A minibinder against an N-6 DNA methylase from Lactobacillaceae

Target sequence: MIKDIAILVEGSAEEAIIDVLIKFDKLIFSSSRLIDEGPIRIRNASEFERKKLNHRFDKQISVYRILDSKNEKFKIKKEFAFKIDKIISLYTTPEIEMLFITYFGDYGKFTQSQGGKRGIKPSTYCKENYKKYITNVKSYQSVYDFWSQRPDDLVNTIRDYARLSPNDDDDTLLAILK

Starting binder, 65 residues: MEPLTPEERAILERLLERVTGPDAERFRAHFERMMEEGDSYEELLRAMRVYFGMPPDEDLAPILR

In silico complex, binder last:
């Protein structure tokens, strides 16, 4: 099987969400095209080069980075560039935990409570308001257990969040959903 | 950019003869573009090390025999 997709995630919550989307066949990519058959916990280009690009590939790799909108550089060195087709950043601004807030119908309440620049993080909001449903919003297992029980709701929530957020659709997880 | 010496060109040509496998044609095209863009001998060697799966400072002599 030819592997030509890499999905890079920064944390356990993102990893879990991508794994649910893979398990329930919700991504535009077949899972067999993913170089690790799943998401990859790698933060920067040097680590990616060292750990994943040290193999020969039949096709160039397209890289999708799941980011929380921080300005992070990800530049592949020229000597590795022949292995890379494209690098695309997908943003979860401000945090991936906005998916929980969106799912529970609280997007408007949350954004209004932010009052501009002095709001709480989405993850803190989730911890304070959804503890009954989600033991730990930063835990792989808690996030996976929650969404794997409701994979269609996860997809609909990602679509709802893309519609509600200020990011362009092509710059969010919507870009890789069926 | 400094032109490649004849000695450097000879070494790179010998390394290119060792470029085989499913990604060889893509690498050769990329490598020739690097040469057209005037990349230095050291930059070209780094690309070779990446192709052969070697550390960035490793001696390429074993590839040549």
């Amino acid at each position: 099987m030819i592997k030509d997709i890499a999905i890079l995630v920064e944390g356990s919550a993102e990893e879990a969400i991508i794994d649910v989307l893979i398990k329930f066949d919700k991504l535009i990519f077949s899972s067999s095209r993913l170089i690790d058959e799943g998401p990859i916990r790698i933060r920067n280009a040097s680590e990616f080069e060292r750990k994943k690009l040290n193999h020969r590939f039949d096709k160039q790799i397209s890289v999708y980075r799941i980011l929380d909108s921080k300005n992070e550089k990800f530049k592949i060195k020229k000597e590795f560039a022949f292995k890379i087709d494209k690098i695309i950043s997908l943003y979860t601004t401000p945090e991936i935990e906005m998916l929980f807030i969106t799912y529970f119908g609280d997007y408007g309440k949350f954004t209004q409570s932010q009052g501009g620049k002095r709001g709480i993080k989405p993850s803190t909001y989730c911890k304070e308001n959804y503890k009954k449903y989600i033991t730990n919003v930063k835990s792989y297992q808690s996030v996976y257990d929650f969404w794997s029980q409701r994979p269609d709701d996860l997809v609909n929530t990602i679509r709802d969040y893309a519609r509600l957020s200020p990011n362009d659709d092509d710059d969010t997880l919507l870009a890789i959903l069926k | 950019m400094e032109p490649l010496t004849p000695e450097e060109r000879a070494i790179l040509e010998r390394l290119l003869e060792r470029v085989t496998g499913p990604d060889a044609e893509r690498f050769r095209a990329h490598f020739e573009r690097m040469m057209e863009e005037g990349d230095s001998y050291e930059e070209l060697l780094r690309a070779m090390r990446v192709y052969f799966g070697m550390p960035p400072d490793e001696d390429l002599a074993p590839i040549l025999r």

The site comprised target loop residues between N54 and Q60 and a helical stretch from K78 to K83. The binder faced it mainly with its second and third helices. Binder F27, H30, V50 and Y51 surrounded target F82, while binder E37 and D39 paired with target K78, and binder R46 with target E79. All structures and changes in binding described here were computed, not measured. Each step edited the best design so far, called the template.

1. Engagement of the target by the R26->F/Y51->F variant was predicted to intensify greatly. In helix 2, binder R26 had hydrogen-bonded to the backbone of target F57, D58 and F82. The phenylalanine instead lay against target D58, K59, Q60 and F82, and binder P22 gained contact with D58. In helix 3, F51 kept the tyrosine's packing on target R56 and F82. A less polar surface around F82 may have helped, though neither edit was isolated. This variant became the template.

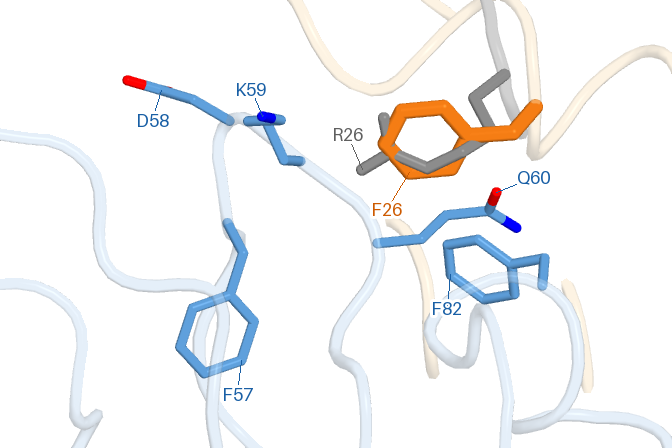
R26->F near target F57, D58, K59, Q60 and F82, with the old side chain gray, the new one orange and target residues blue. The close-ups each come from a single predicted structure, whose polar contacts are dashed; the description keeps to bonds found in a majority of the models.

2. Predicted binding after D23->E/E25->P was better than that of the template. Binder D23, in helix 2, had touched only target R56, forming a salt bridge. Glutamate, longer by one methylene, packed on target R56 and F82, hydrogen-bonded to the F57 backbone and formed a salt bridge with K83. Binder T20 and F51 lost contacts with R56. Position 25 made no lasting contact as either residue, so the acid's longer reach was the likelier explanation, although proline may have influenced the helix. Both edits were carried forward.

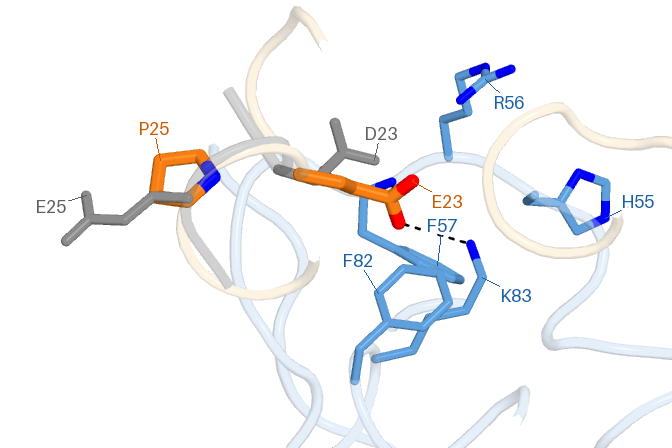
D23->E/E25->P with target H55, R56, F57, F82 and K83.

3. The F26->R/V50->A variant was expected to bind much less tightly than the template. The restored arginine touched only target Q60, without its original hydrogen bonds. In helix 3, binder V50 had rested on target E79, F80 and F82; alanine gained a backbone hydrogen bond to K83 but no longer reached F82. Both edits thus withdrew packing from that ring, which new contacts with target R56 and F57 apparently could not offset. The template was retained.

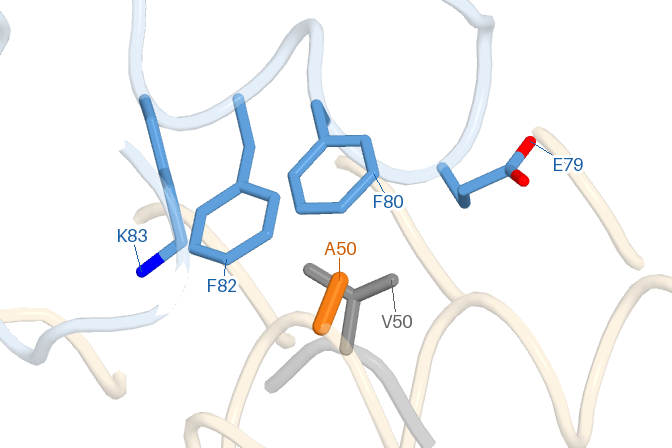
V50->A beside target E79, F80, F82 and K83.

4. For F26->A/G53->L, the prediction was a gain of affinity. Alanine kept contact with target Q60 but relinquished K59 and F82. In the loop after helix 3, binder G53 had made no steady contact, whereas leucine lay across target N54, H55 and R56. Binder E23 also gained packing on target F57. The newly covered surface plausibly outweighed any cost of removing the ring, which was evidently not essential at position 26. This variant became the template.

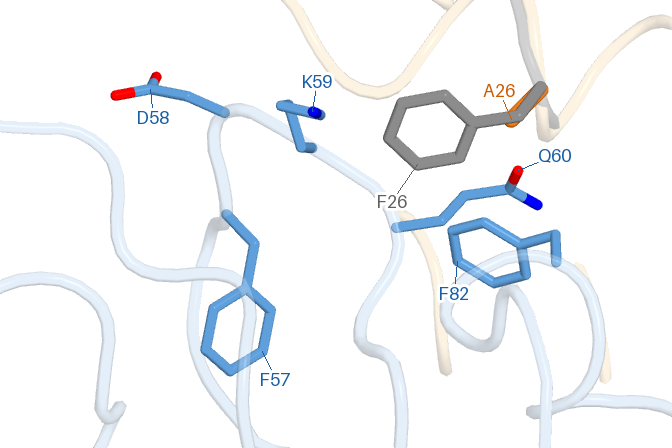
F26->A near target F57, D58, K59, Q60 and F82.

5. The computed outcome of E23->S/F27->M was a loss of binding. Binder E23 had formed salt bridges with target R56 and K83, hydrogen-bonded to the F57 backbone and packed against R56, F57 and F82. Serine, short and uncharged, only grazed F57. Methionine preserved the contact of binder F27 with target F82, so the contacts pointed mainly to the missing glutamate. Neither edit was kept.

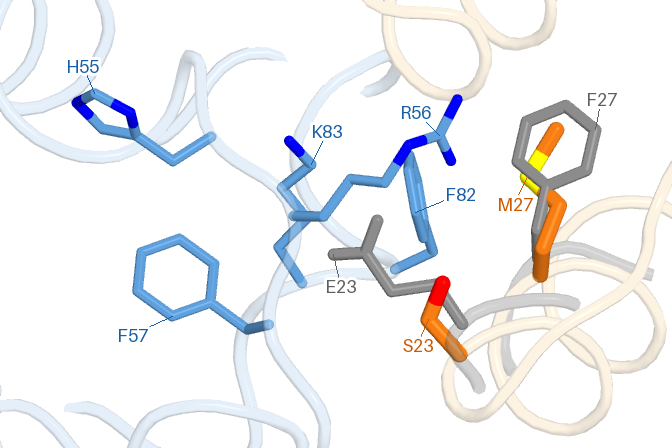
E23->S/F27->M with target H55, R56, F57, F82 and K83.

6. In the A47->L/F51->I variant, modelled recognition of the target was far poorer. Both positions lay in helix 3, where A47 had sat against target E79, and F51 had packed on target F82 while its backbone bonded to R56. The variant could not be placed reliably, so its contacts were unknown. Leucine may have crowded a space suited to alanine, or branched isoleucine may have replaced a flat ring poorly. The template stood.

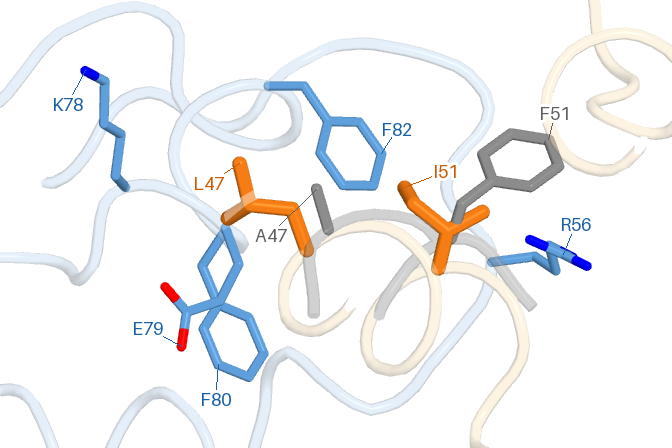
A47->L/F51->I laid onto the template's pose, with target R56, K78, E79, F80 and F82.

7. Engagement of the target by the E2->R/M35->R variant was predicted to persist essentially unchanged. Binder position 2 lay in the N-terminal loop and position 35 in helix 2, and neither had steady contact with the target before or after. Added positive charge away from the interface appeared to matter little. The edits were not adopted.

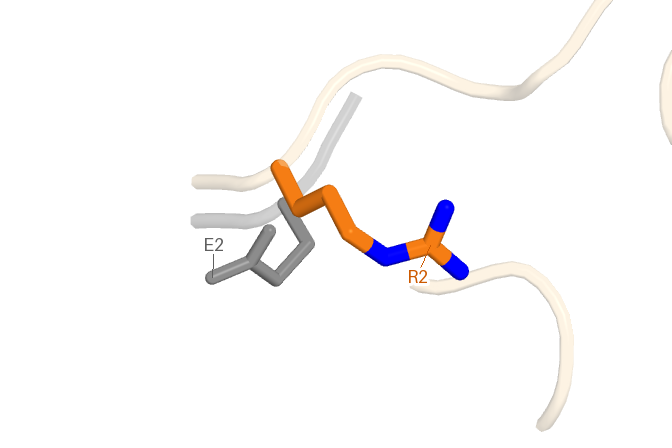
E2->R, with no target residue near enough to be drawn.

8. Predicted binding after H30->Y/L53->D was far worse than that of the template. In helix 2, binder H30 had combined packing on target F82 with a hydrogen bond to the K78 backbone. Tyrosine touched target A81 and F82 but lost that bond. Aspartate only brushed target N54 and H55, where leucine had packed, and binder E23 lost its salt bridge to target R56. A short, charged side chain was probably a poor cover for this loop. Both edits were discarded.

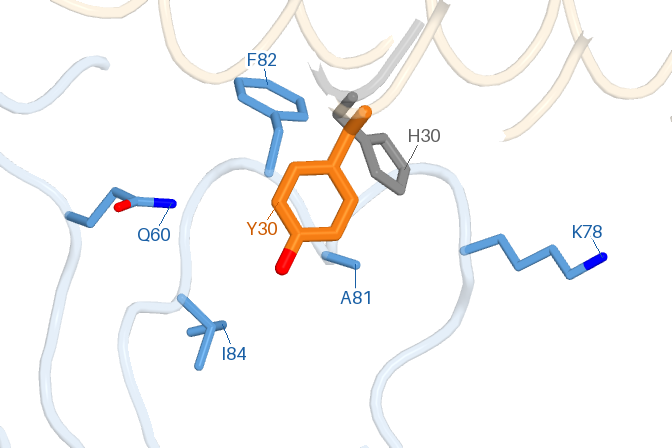
H30->Y among target Q60, K78, A81, F82 and I84.

9. The E23->Y/F52->S variant was expected to bind much less tightly than the template, and its position on the target was uncertain. Tyrosine could not reproduce the salt bridges of binder E23 with target R56 and K83. Binder F52, at the end of helix 3, had scarcely touched target R56, but exchanging it for serine might have weakened the binder's own packing. The template was unchanged.

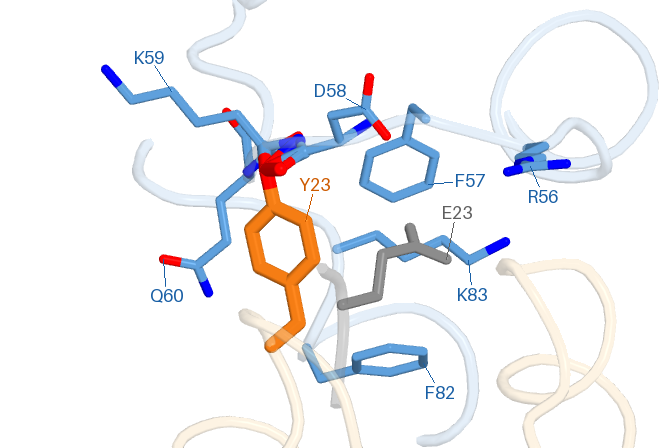
E23->Y near target R56, F57, D58, K59, Q60, F82 and K83.

10. For E23->R/A26->G, the prediction was a large loss of affinity, with no dependable model of the complex. Arginine put a positive charge where binder E23 had bridged the positively charged target R56 and K83, making repulsion a reasonable inference. Glycine removed the methyl group that had touched target Q60, and its flexibility may also have loosened helix 2. Neither edit was carried forward.

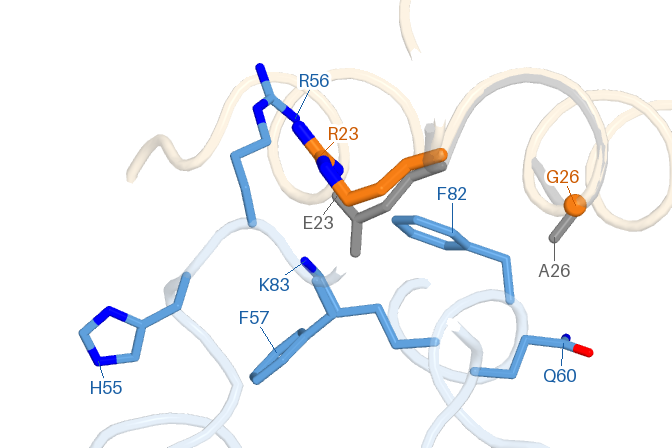
E23->R/A26->G laid onto the template's pose, with target H55, R56, F57, Q60, F82 and K83.

11. The computed outcome of H30->Y/F51->Y was a loss of binding. Binder Y30 again lay against target A81 and F82 without the histidine's hydrogen bond to the K78 backbone. Y51 kept the contacts of F51 and added packing on target R56. The missing bond was the visible cost, although the added hydroxyl at position 51 could have contributed. The decline was smaller than in step 8, suggesting that the aspartate there had carried its own penalty. The template stayed.

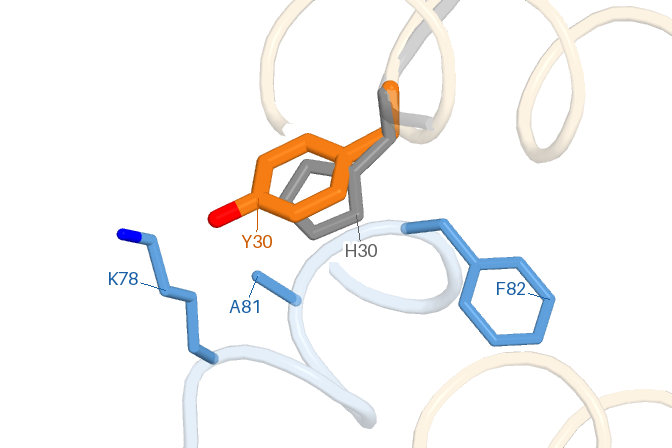
H30->Y beside target K78, A81 and F82.

12. In the F27->V/V50->H variant, modelled recognition was far poorer, and no trustworthy binding arrangement emerged. Binder F27 and V50 had met target F82 from helices 2 and 3, respectively. Valine shortened the first side chain, while histidine made the second larger and more polar. Either change could have disturbed the nonpolar enclosure of that ring. The edits were dropped.

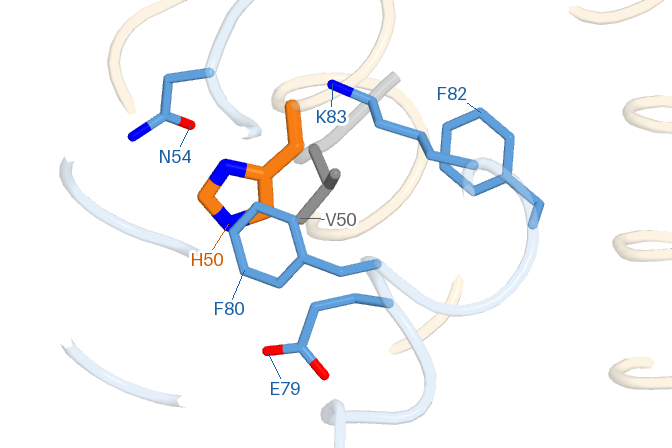
V50->H near target N54, E79, F80, F82 and K83.

13. Engagement of the target by the E23->F/V50->Y variant was predicted to wane sharply, and its placement was too uncertain to assign contacts. Phenylalanine offered neither a charge for target R56 and K83 nor a side-chain hydrogen bond for the F57 backbone. Tyrosine was probably too bulky for the space that binder V50 had filled against target E79, F80 and F82. The template was retained.

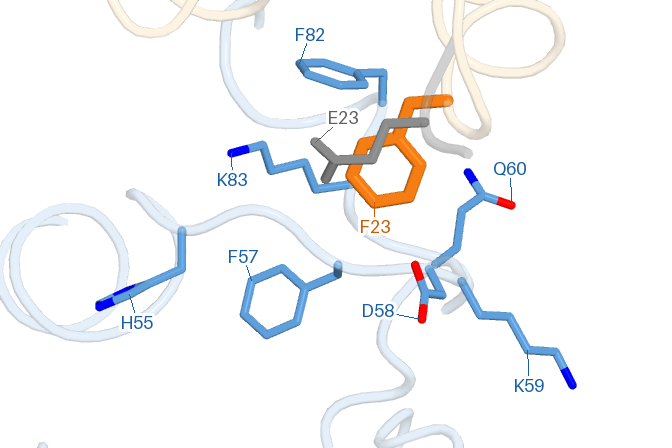
E23->F with target H55, F57, D58, K59, Q60, F82 and K83.

14. Predicted binding after E23->S/E37->Q was worse than that of the template. As in step 5, serine kept only a glancing contact with target F57. Late in helix 2, binder E37 had formed a salt bridge with target K78, which the similarly sized but neutral glutamine hardly touched. Both edits removed acids facing basic target residues, and their effects could not be separated. Neither was kept.

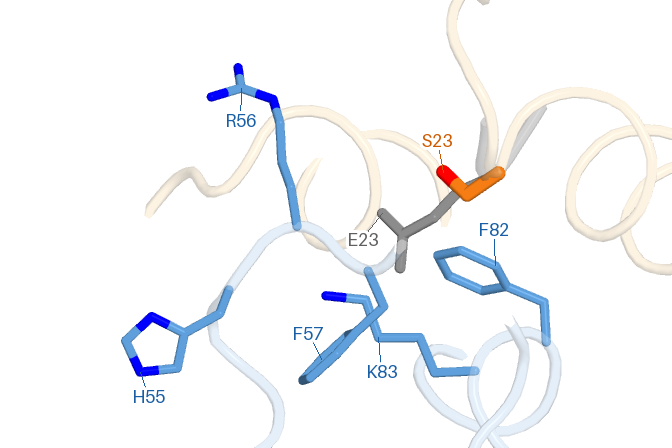
E23->S near target H55, R56, F57, F82 and K83.

15. The R46->K/V50->K variant was expected to bind much less tightly than the template. In helix 3, binder R46 had packed and formed a salt bridge with target E79; lysine retained the charge but made only marginal contact. K50 kept the valine's packing partners and added a hydrogen bond to target N54. Despite that bond, a charge beside target F80 and F82 may have been costly to shield from water, compounding the lost salt bridge. The template stood.

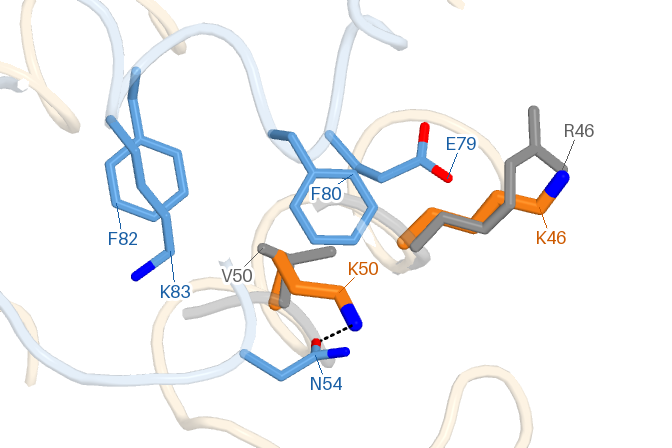
R46->K/V50->K with target N54, E79, F80, F82 and K83.

16. For D39->E/L53->R, the prediction was a loss of affinity. In the loop between helices 2 and 3, E39 preserved the aspartate's packing and salt bridge with target K78, although binder E37 lost its own bridge to that lysine. R53 only skimmed target N54, H55 and R56, while binder E23 lost its salt bridge to R56 and binder F51 its backbone bond to it. Together with step 8, this suggested that neither charge replaced leucine well. The edits were not adopted.

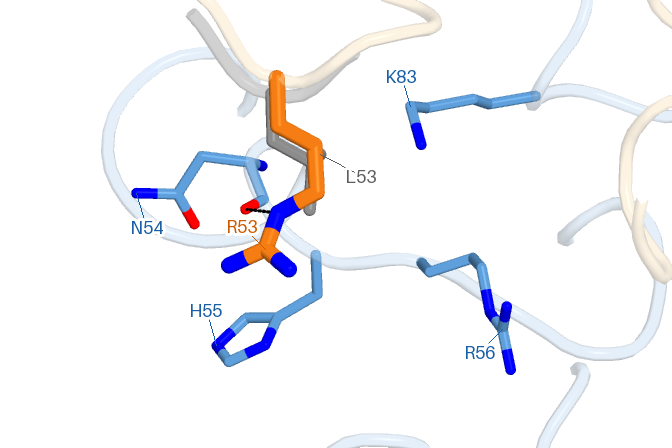
L53->R beside target N54, H55, R56 and K83.

The best design overall was the template from step 4, carrying D23->E/E25->P/R26->A/Y51->F/G53->L. It was predicted to bind far better than the starting binder, with a confidently modelled interface.

Final sequence: MEPLTPEERAILERLLERVTGPEAPAFRAHFERMMEEGDSYEELLRAMRVFFLMPPDEDLAPILR

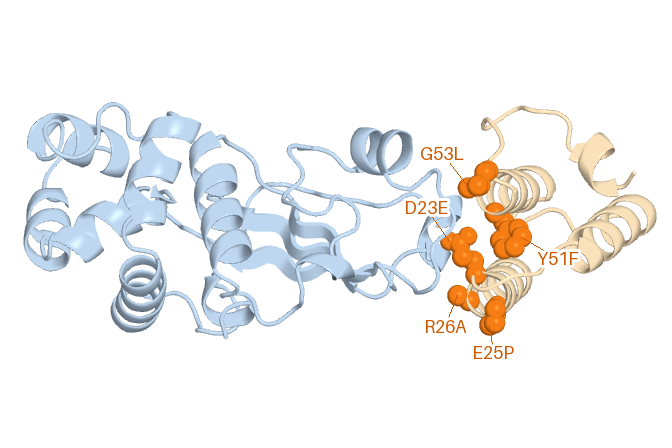
The final complex, with the target pale blue, the binder pale orange and side chains that differ from the start as orange spheres.

Because edits came in pairs, individual preferences remained inferences. The predictions favored enclosing target F82 with binder F27, H30, F51 and a compact, nonpolar V50, with histidine also bonding to the target K78 backbone. They favored glutamate at binder position 23 to reach target R56, F57 and K83, and leucine at 53 to cover target N54 to R56. Binder E37 and D39 supplied acids for target K78, and binder R46 and a small A47 met target E79. Alanine sufficed at binder position 26, beside target Q60.

The predictions argued against serine, arginine or aromatic residues at binder position 23, tyrosine at 30, either charge at 53, and shrinking, enlarging or charging the valine at 50. Overall, they favored a closely fitted nonpolar center bordered by complementary charges.